# Side-chain replacements in a nanobody designed against a Psychrosphaera DUF3630 protein

The target is a DUF3630 family protein from Psychrosphaera, and the sequence used here may represent one domain of it.

Target sequence: MLIKRKTKLVAKFTYSLEKADETNITHISISPEPDWDDFSEFAAQFIGDIGAEVRADDYGMDRHQVDYELNGERYLLHYEHYSQSVWTEPQ

Starting nanobody (VHH) sequence: EVQLVESGGGLVQPGGSLTLSCAASGFTHPIPFMAWYRQAPGKKRELVAFITIGGSAYYMDSVKGRFTISRDNAKNSVYLQMNSLRAEDTAVYYCAAEPLSGPDDSWGQGTLVTVSS

The site on the target spans helical residues such as Gln45, Asp49 and Ile50, strand residues such as Thr14, Tyr15, Leu17, Lys19, Tyr68, Leu70 and Tyr75, and loop residues such as Asn71. Numbering runs sequentially along each chain, without an antibody scheme. All structures and binding effects here are inferred by computation rather than observed.

In the starting model, the binder's CDR1 loop rests Phe33 against target Tyr15, Leu17 and Ile50. CDR2 gathers around target Asp49, while CDR3 sets Leu100 among aromatic and aliphatic side chains. Each mutant is built on, and compared with, the best design so far, called the current lead. Replacements are always in the binder.

## Thr52Lys + Tyr58Gln

The predicted effect of Thr52Lys + Tyr58Gln on affinity is strongly detrimental. In CDR2, Thr52 hydrogen-bonds to the backbone of target Asp49, while Tyr58 lies against target Thr14 and Tyr15 and hydrogen-bonds to Gln45 and Asp49. The mutant cannot be placed reliably, so its contacts are unknown, and neither replacement can be blamed alone.

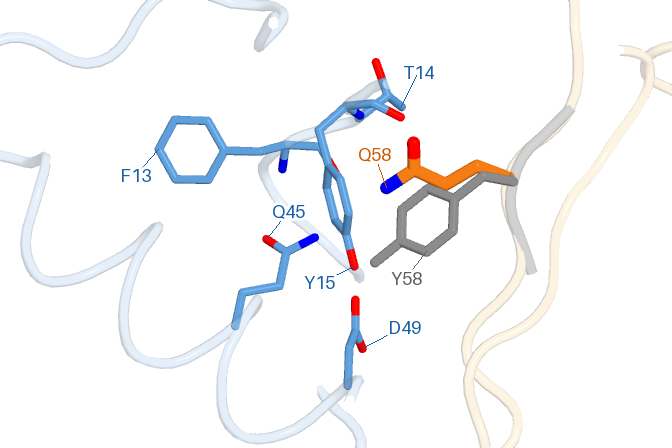
Tyr58Gln is overlaid on the lead's pose near target Tyr15, Gln45 and Asp49, with the old side chain gray, the new one orange and target residues blue. Here and below, any dashes link polar atoms that lie close in one sampled model; some don't hold up in repeat predictions, and the text doesn't count them.

## Ser56Pro

When Ser56Pro is applied, binding should persist essentially unchanged. The CDR2 serine hydrogen-bonds to target Asp49, whereas proline simply rests against it. That bond appears dispensable, or else the packing compensates. The starting design remains the current lead.

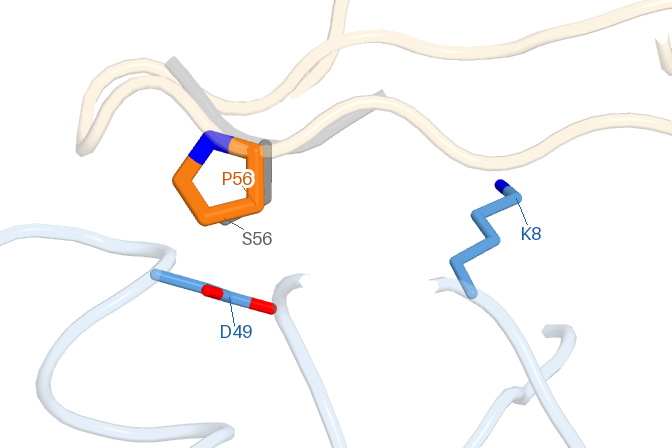
Ser56Pro is shown with target Lys8 and Asp49.

## Pro99Gly

Pro99Gly is expected to strengthen the complex greatly. This CDR3 position keeps its backbone hydrogen bond to target Lys19, and binder Pro30 in CDR1 gains one to target Asn71. Proline restricts backbone angles and glycine frees them, so the loops may settle into a better fit. This mutant becomes the current lead.

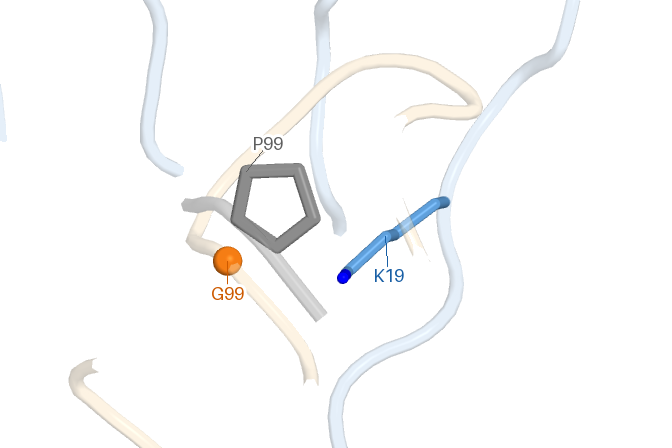
Pro99Gly is shown beside target Lys19.

## Tyr58Asp

Tyr58Asp is computed to be highly unfavorable for binding. The tyrosine spreads across target Ala11, Thr14, Tyr15 and Asp49 and hydrogen-bonds to Gln45 and Asp49, while aspartate only grazes Thr14. Lost packing probably matters, and a negative charge near target Asp49 may add repulsion.

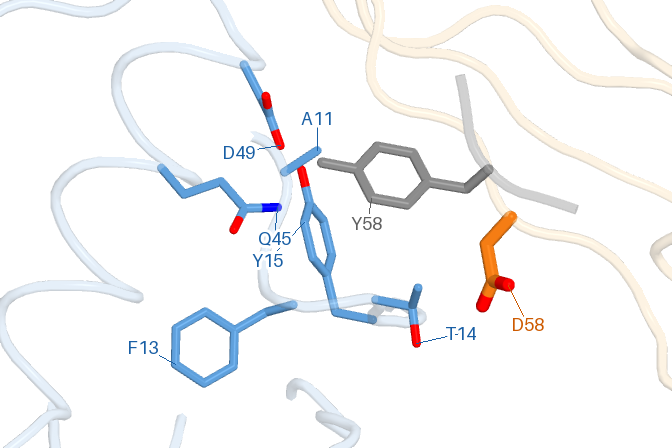
Tyr58Asp appears with target Ala11, Thr14, Tyr15, Gln45 and Asp49.

## Ile53Thr + Gly99Ala

Ile53Thr + Gly99Ala is predicted to make the nanobody bind worse. Thr53 in CDR2 still touches target Ile50 and adds a backbone-to-backbone hydrogen bond with Asp49, and Ala99 keeps the bond to target Lys19. Binder Leu100, however, trades contact with target Leu70 for Thr88. A less hydrophobic position 53 or a less flexible position 99 could each be responsible.

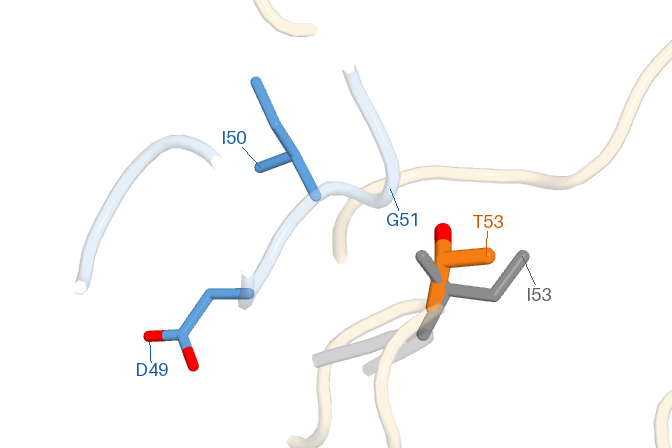
Ile53Thr appears beside target Asp49, Ile50 and Gly51.

## Thr52Leu + Ser56Glu

The modelled effect of Thr52Leu + Ser56Glu on affinity is severely detrimental. Both original residues hydrogen-bond to target Asp49, and the mutant has no dependable binding geometry. Leucine lacks a hydroxyl, and glutamate brings a like charge toward the aspartate, so either could do harm.

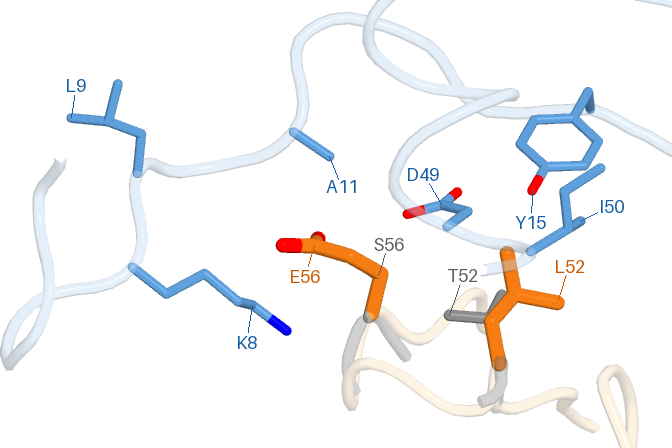
Thr52Leu + Ser56Glu is overlaid on the lead's pose near target Tyr15, Asp49 and Ile50.

## Ser56Phe + Tyr58Asn

With Ser56Phe + Tyr58Asn, binding is expected to strengthen greatly. Phe56 gives up serine's hydrogen bond and covers target Thr14, Tyr15 and Asp49, all previously contacted by binder Tyr58. Asn58 now hydrogen-bonds to the backbone of target Tyr15, while binder Pro32 loses contact with target Ile50.

The aromatic role seems to move along CDR2, leaving position 58 free for a small polar partner to the target's strand. Neither replacement is made alone, so the credit belongs to the pair. Both join Gly99 in the current lead.

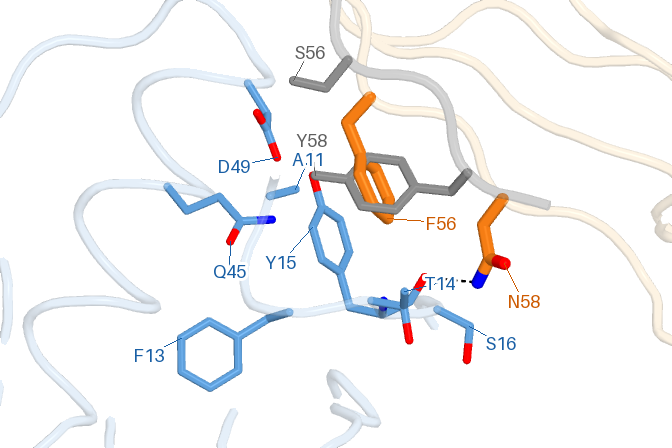
Ser56Phe + Tyr58Asn is shown with target Thr14, Tyr15, Gln45 and Asp49.

## Thr52Asn + Phe56Trp

Thr52Asn + Phe56Trp is expected to weaken the complex sharply. In the current lead, Thr52 fits against target Asp49 and Ile50, and Phe56 also touches Asp49. No trustworthy arrangement emerges for the mutant. Keeping one residue polar and the other aromatic is apparently not enough, which suggests that shape matters.

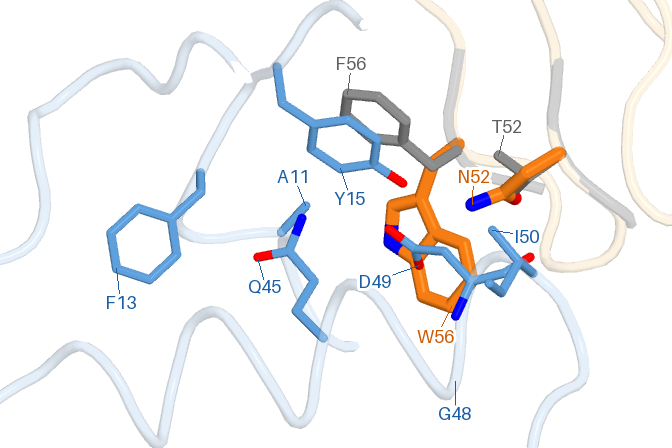
Thr52Asn + Phe56Trp is superimposed on the lead's pose near target Tyr15, Asp49 and Ile50.

## Phe56Tyr + Leu100Arg

Phe56Tyr + Leu100Arg is predicted to be very unfavorable. Binder Leu100 nestles among target Ile50, Tyr68, Leu70 and Tyr75, with a backbone hydrogen bond to Thr26. The mutant's placement is uncertain. Burying arginine's charge there would probably be costly, though the hydroxyl added at binder position 56 may contribute.

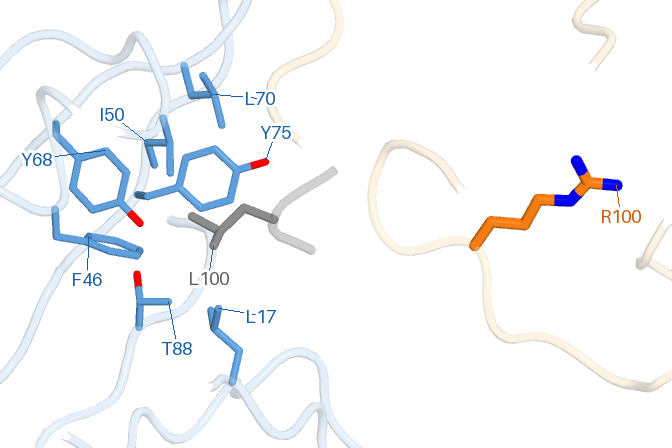
Leu100Arg is overlaid on the lead's pose among target Ile50, Tyr68, Leu70 and Tyr75.

## Phe56Ile + Leu100Lys

In the model, Phe56Ile + Leu100Lys makes the nanobody bind far worse. No reliable contacts can be assigned. Isoleucine removes the flat ring that meets target Tyr15, and lysine puts a charge in leucine's hydrophobic surroundings. Both are plausible causes, and this mutant cannot separate them.

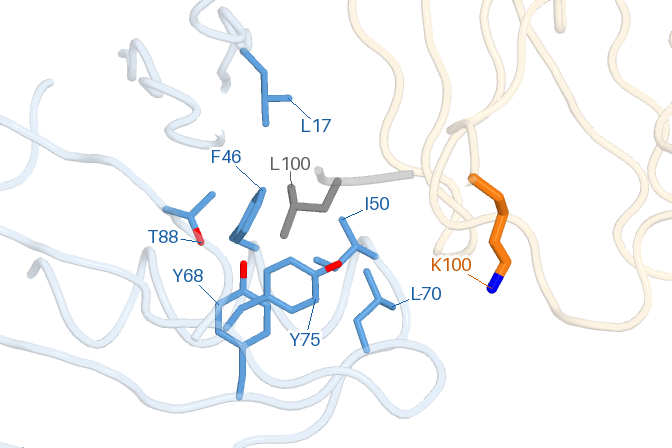
Leu100Lys is superimposed on the lead's pose near target Phe46, Ile50, Tyr68 and Tyr75.

## Phe56Asn

The computed effect of Phe56Asn on affinity is strongly detrimental. Asparagine still touches target Asp49 and hydrogen-bonds to it, but the contacts with Thr14 and Tyr15 disappear. This single replacement isolates the value of Phe56 in the current lead, where broad packing seems worth more than the added hydrogen bond.

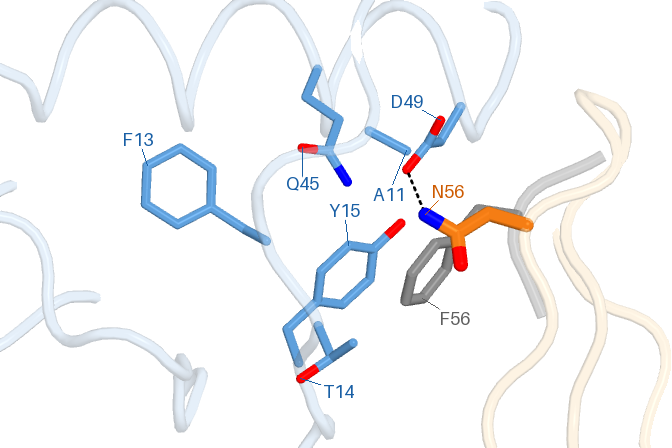
Phe56Asn appears with target Thr14, Tyr15 and Asp49.

## Thr52Met

When Thr52Met is applied, binding is predicted to weaken drastically. The mutant finds no convincing position on the target. Methionine cannot supply threonine's hydroxyl to the backbone of target Asp49, and its length may crowd target Ile50.

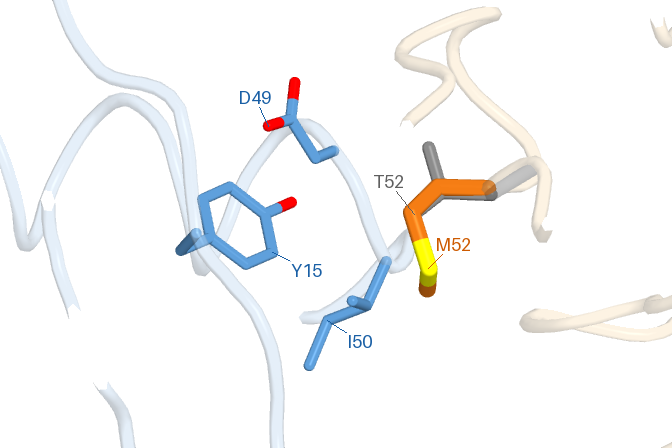
Thr52Met is overlaid on the lead's pose beside target Tyr15, Asp49 and Ile50.

## Leu100Phe

Leu100Phe is expected to weaken the complex greatly. Its new contacts cannot be trusted, but hydrophobicity alone evidently does not satisfy this position. The space that leucine occupies among target Ile50, Tyr68, Leu70 and Tyr75 may be too tight for a rigid ring.

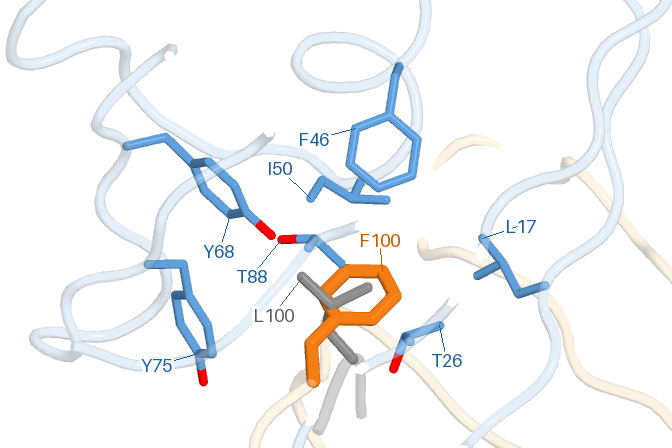
Leu100Phe is shown with target Phe46, Ile50, Tyr68 and Tyr75.

## Phe33Tyr + Phe56Val

Phe33Tyr + Phe56Val is modelled as highly unfavorable. In the current lead, Phe33 leans on target Leu17 and Ile50, and Phe56 covers target Thr14, Tyr15 and Asp49. The mutant's binding mode is unresolved. A hydroxyl may suit the first surface poorly, and valine may be too short for the second.

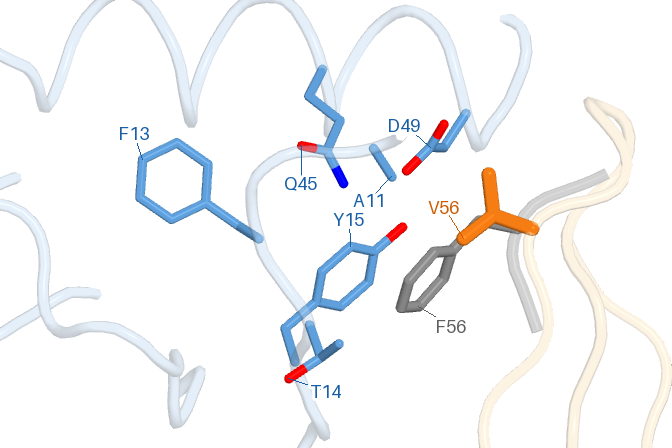
Phe56Val is superimposed on the lead's pose near target Thr14, Tyr15 and Asp49.

## Thr52Arg

Thr52Arg is predicted to make the nanobody bind far worse. Arginine might seem a natural partner for target Asp49, but threonine's hydrogen bond is to that residue's backbone. No credible complex results, consistent with limited room at binder position 52.

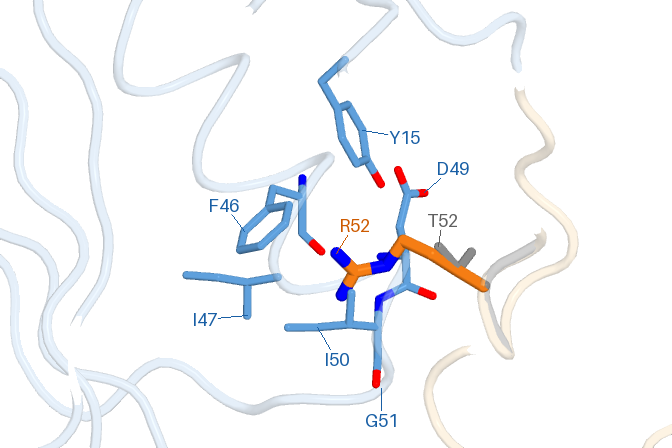
Thr52Arg is overlaid on the lead's pose near target Phe46, Asp49 and Ile50.

## His29Phe + Leu100Pro

The expected effect of His29Phe + Leu100Pro on affinity is severely detrimental. His29 in CDR1 touches and hydrogen-bonds to target Asn71, a bond that phenylalanine's side chain cannot make. Proline reaches less far than leucine and constrains CDR3. With no reliable model of the complex, either replacement could be the cause.

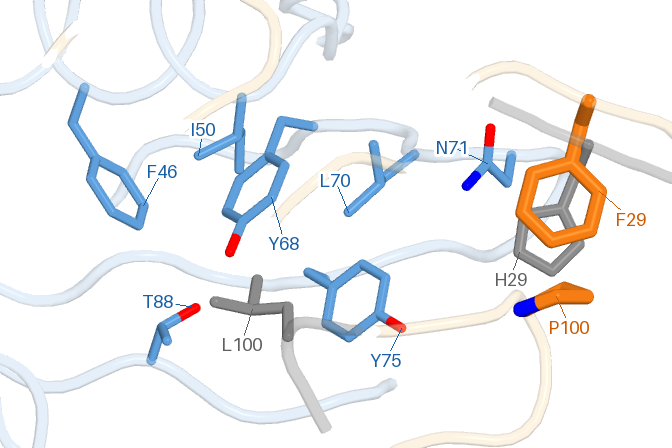
His29Phe + Leu100Pro is superimposed on the lead's pose near target Leu70, Asn71 and Tyr75.

## Ile53Leu + Leu100Pro

With Ile53Leu + Leu100Pro, modelled binding weakens. Pro100 keeps the backbone bond to target Thr26 and contact with Leu70 and Tyr75, but no longer reaches Ile50 or Tyr68. Target Lys19 loses both its hydrogen bond to binder Gly99 and its salt bridge to binder Asp105.

Meanwhile, Leu53 stays against target Ile50 and adds a backbone bond with Asp49, and binder Phe33 gains contact with target Phe46. The losses in CDR3 appear to outweigh these gains, although the replacements are not tested separately.

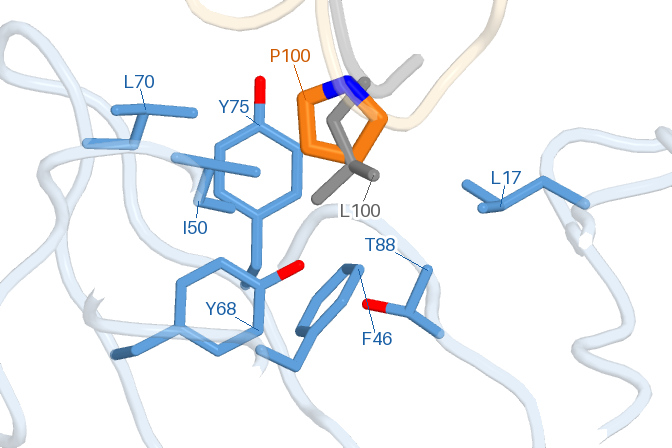
Leu100Pro appears among target Ile50, Tyr68, Leu70 and Tyr75.

## Pro30Thr + Leu100Asn

Pro30Thr + Leu100Asn is expected to weaken the complex sharply. The mutant cannot be positioned with confidence. Replacing Pro30 may alter the CDR1 backbone that bonds to target Asn71, while asparagine offers a polar amide to the largely nonpolar surface around binder position 100.

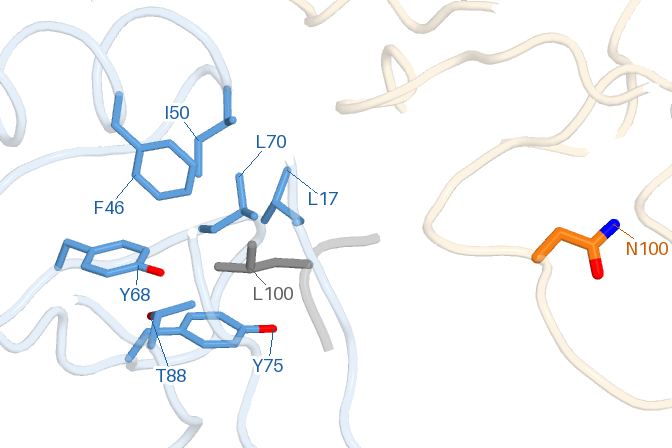
Leu100Asn is overlaid on the lead's pose among target Ile50, Tyr68, Leu70 and Tyr75.

## Phe33Leu

Phe33Leu is computed to be very unfavorable for binding. No dependable interface remains to inspect. Leucine is still hydrophobic, but it probably cannot reproduce the ring's broad fit against target Leu17 and Ile50.

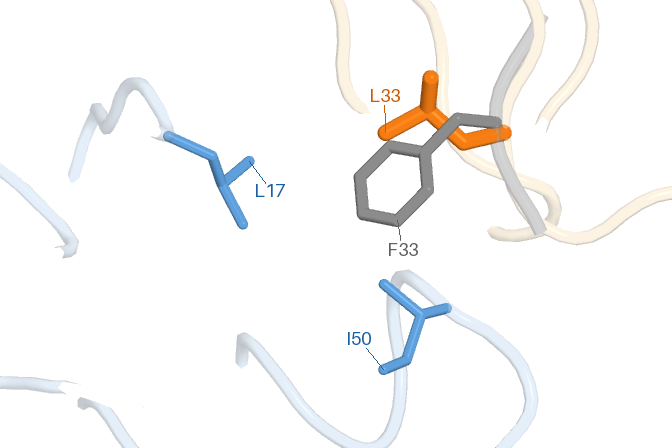
Phe33Leu is superimposed on the lead's pose beside target Leu17 and Ile50.

## Ser56Phe + Tyr58Asn + Pro99Gly

The best design overall carries Ser56Phe + Tyr58Asn + Pro99Gly. It is predicted to bind far better than the starting nanobody, and its interface is modelled with confidence.

Final sequence: EVQLVESGGGLVQPGGSLTLSCAASGFTHPIPFMAWYRQAPGKKRELVAFITIGGFANYMDSVKGRFTISRDNAKNSVYLQMNSLRAEDTAVYYCAAEGLSGPDDSWGQGTLVTVSS

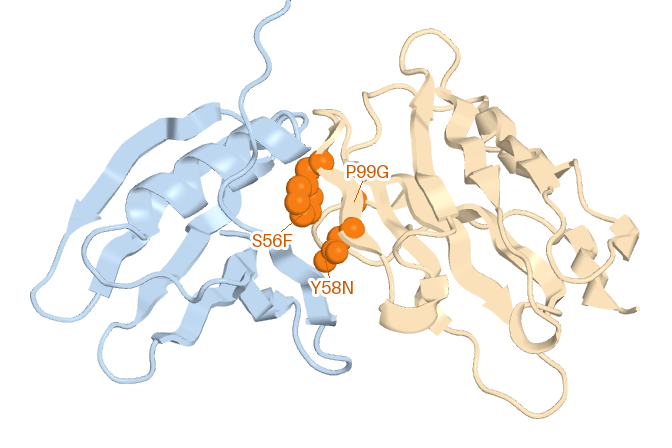
The whole final complex shows the target in pale blue, the binder in pale orange, and the replacements Ser56Phe, Tyr58Asn and Pro99Gly as orange spheres.

## What this target wants from a binder

In CDR2, the predictions favor an aromatic ring over target Thr14, Tyr15 and Asp49, best supplied here by Phe56 with Asn58 bonding to the nearby target backbone. They also favor the small, hydroxyl-bearing Thr52, since every mutant with a larger residue there fares far worse.

On the hydrophobic surface around target Ile50, they favor closely fitting shapes: phenylalanine at binder position 33 and leucine at 100. Changing either to the other is costly. Glycine is preferred at binder position 99, plausibly for flexibility. Polar contacts from binder His29 and Pro30 to target Asn71, and from binder Gly99 and Asp105 to target Lys19, round out the modelled interface, though their individual worth is untested.

The predictions argue against long side chains at binder position 52 and aspartate at 58. Charged or polar residues and proline at 100 also look unpromising, although that evidence comes only from paired replacements. An extra hydrogen bond to target Asp49 is not predicted to make up for lost packing.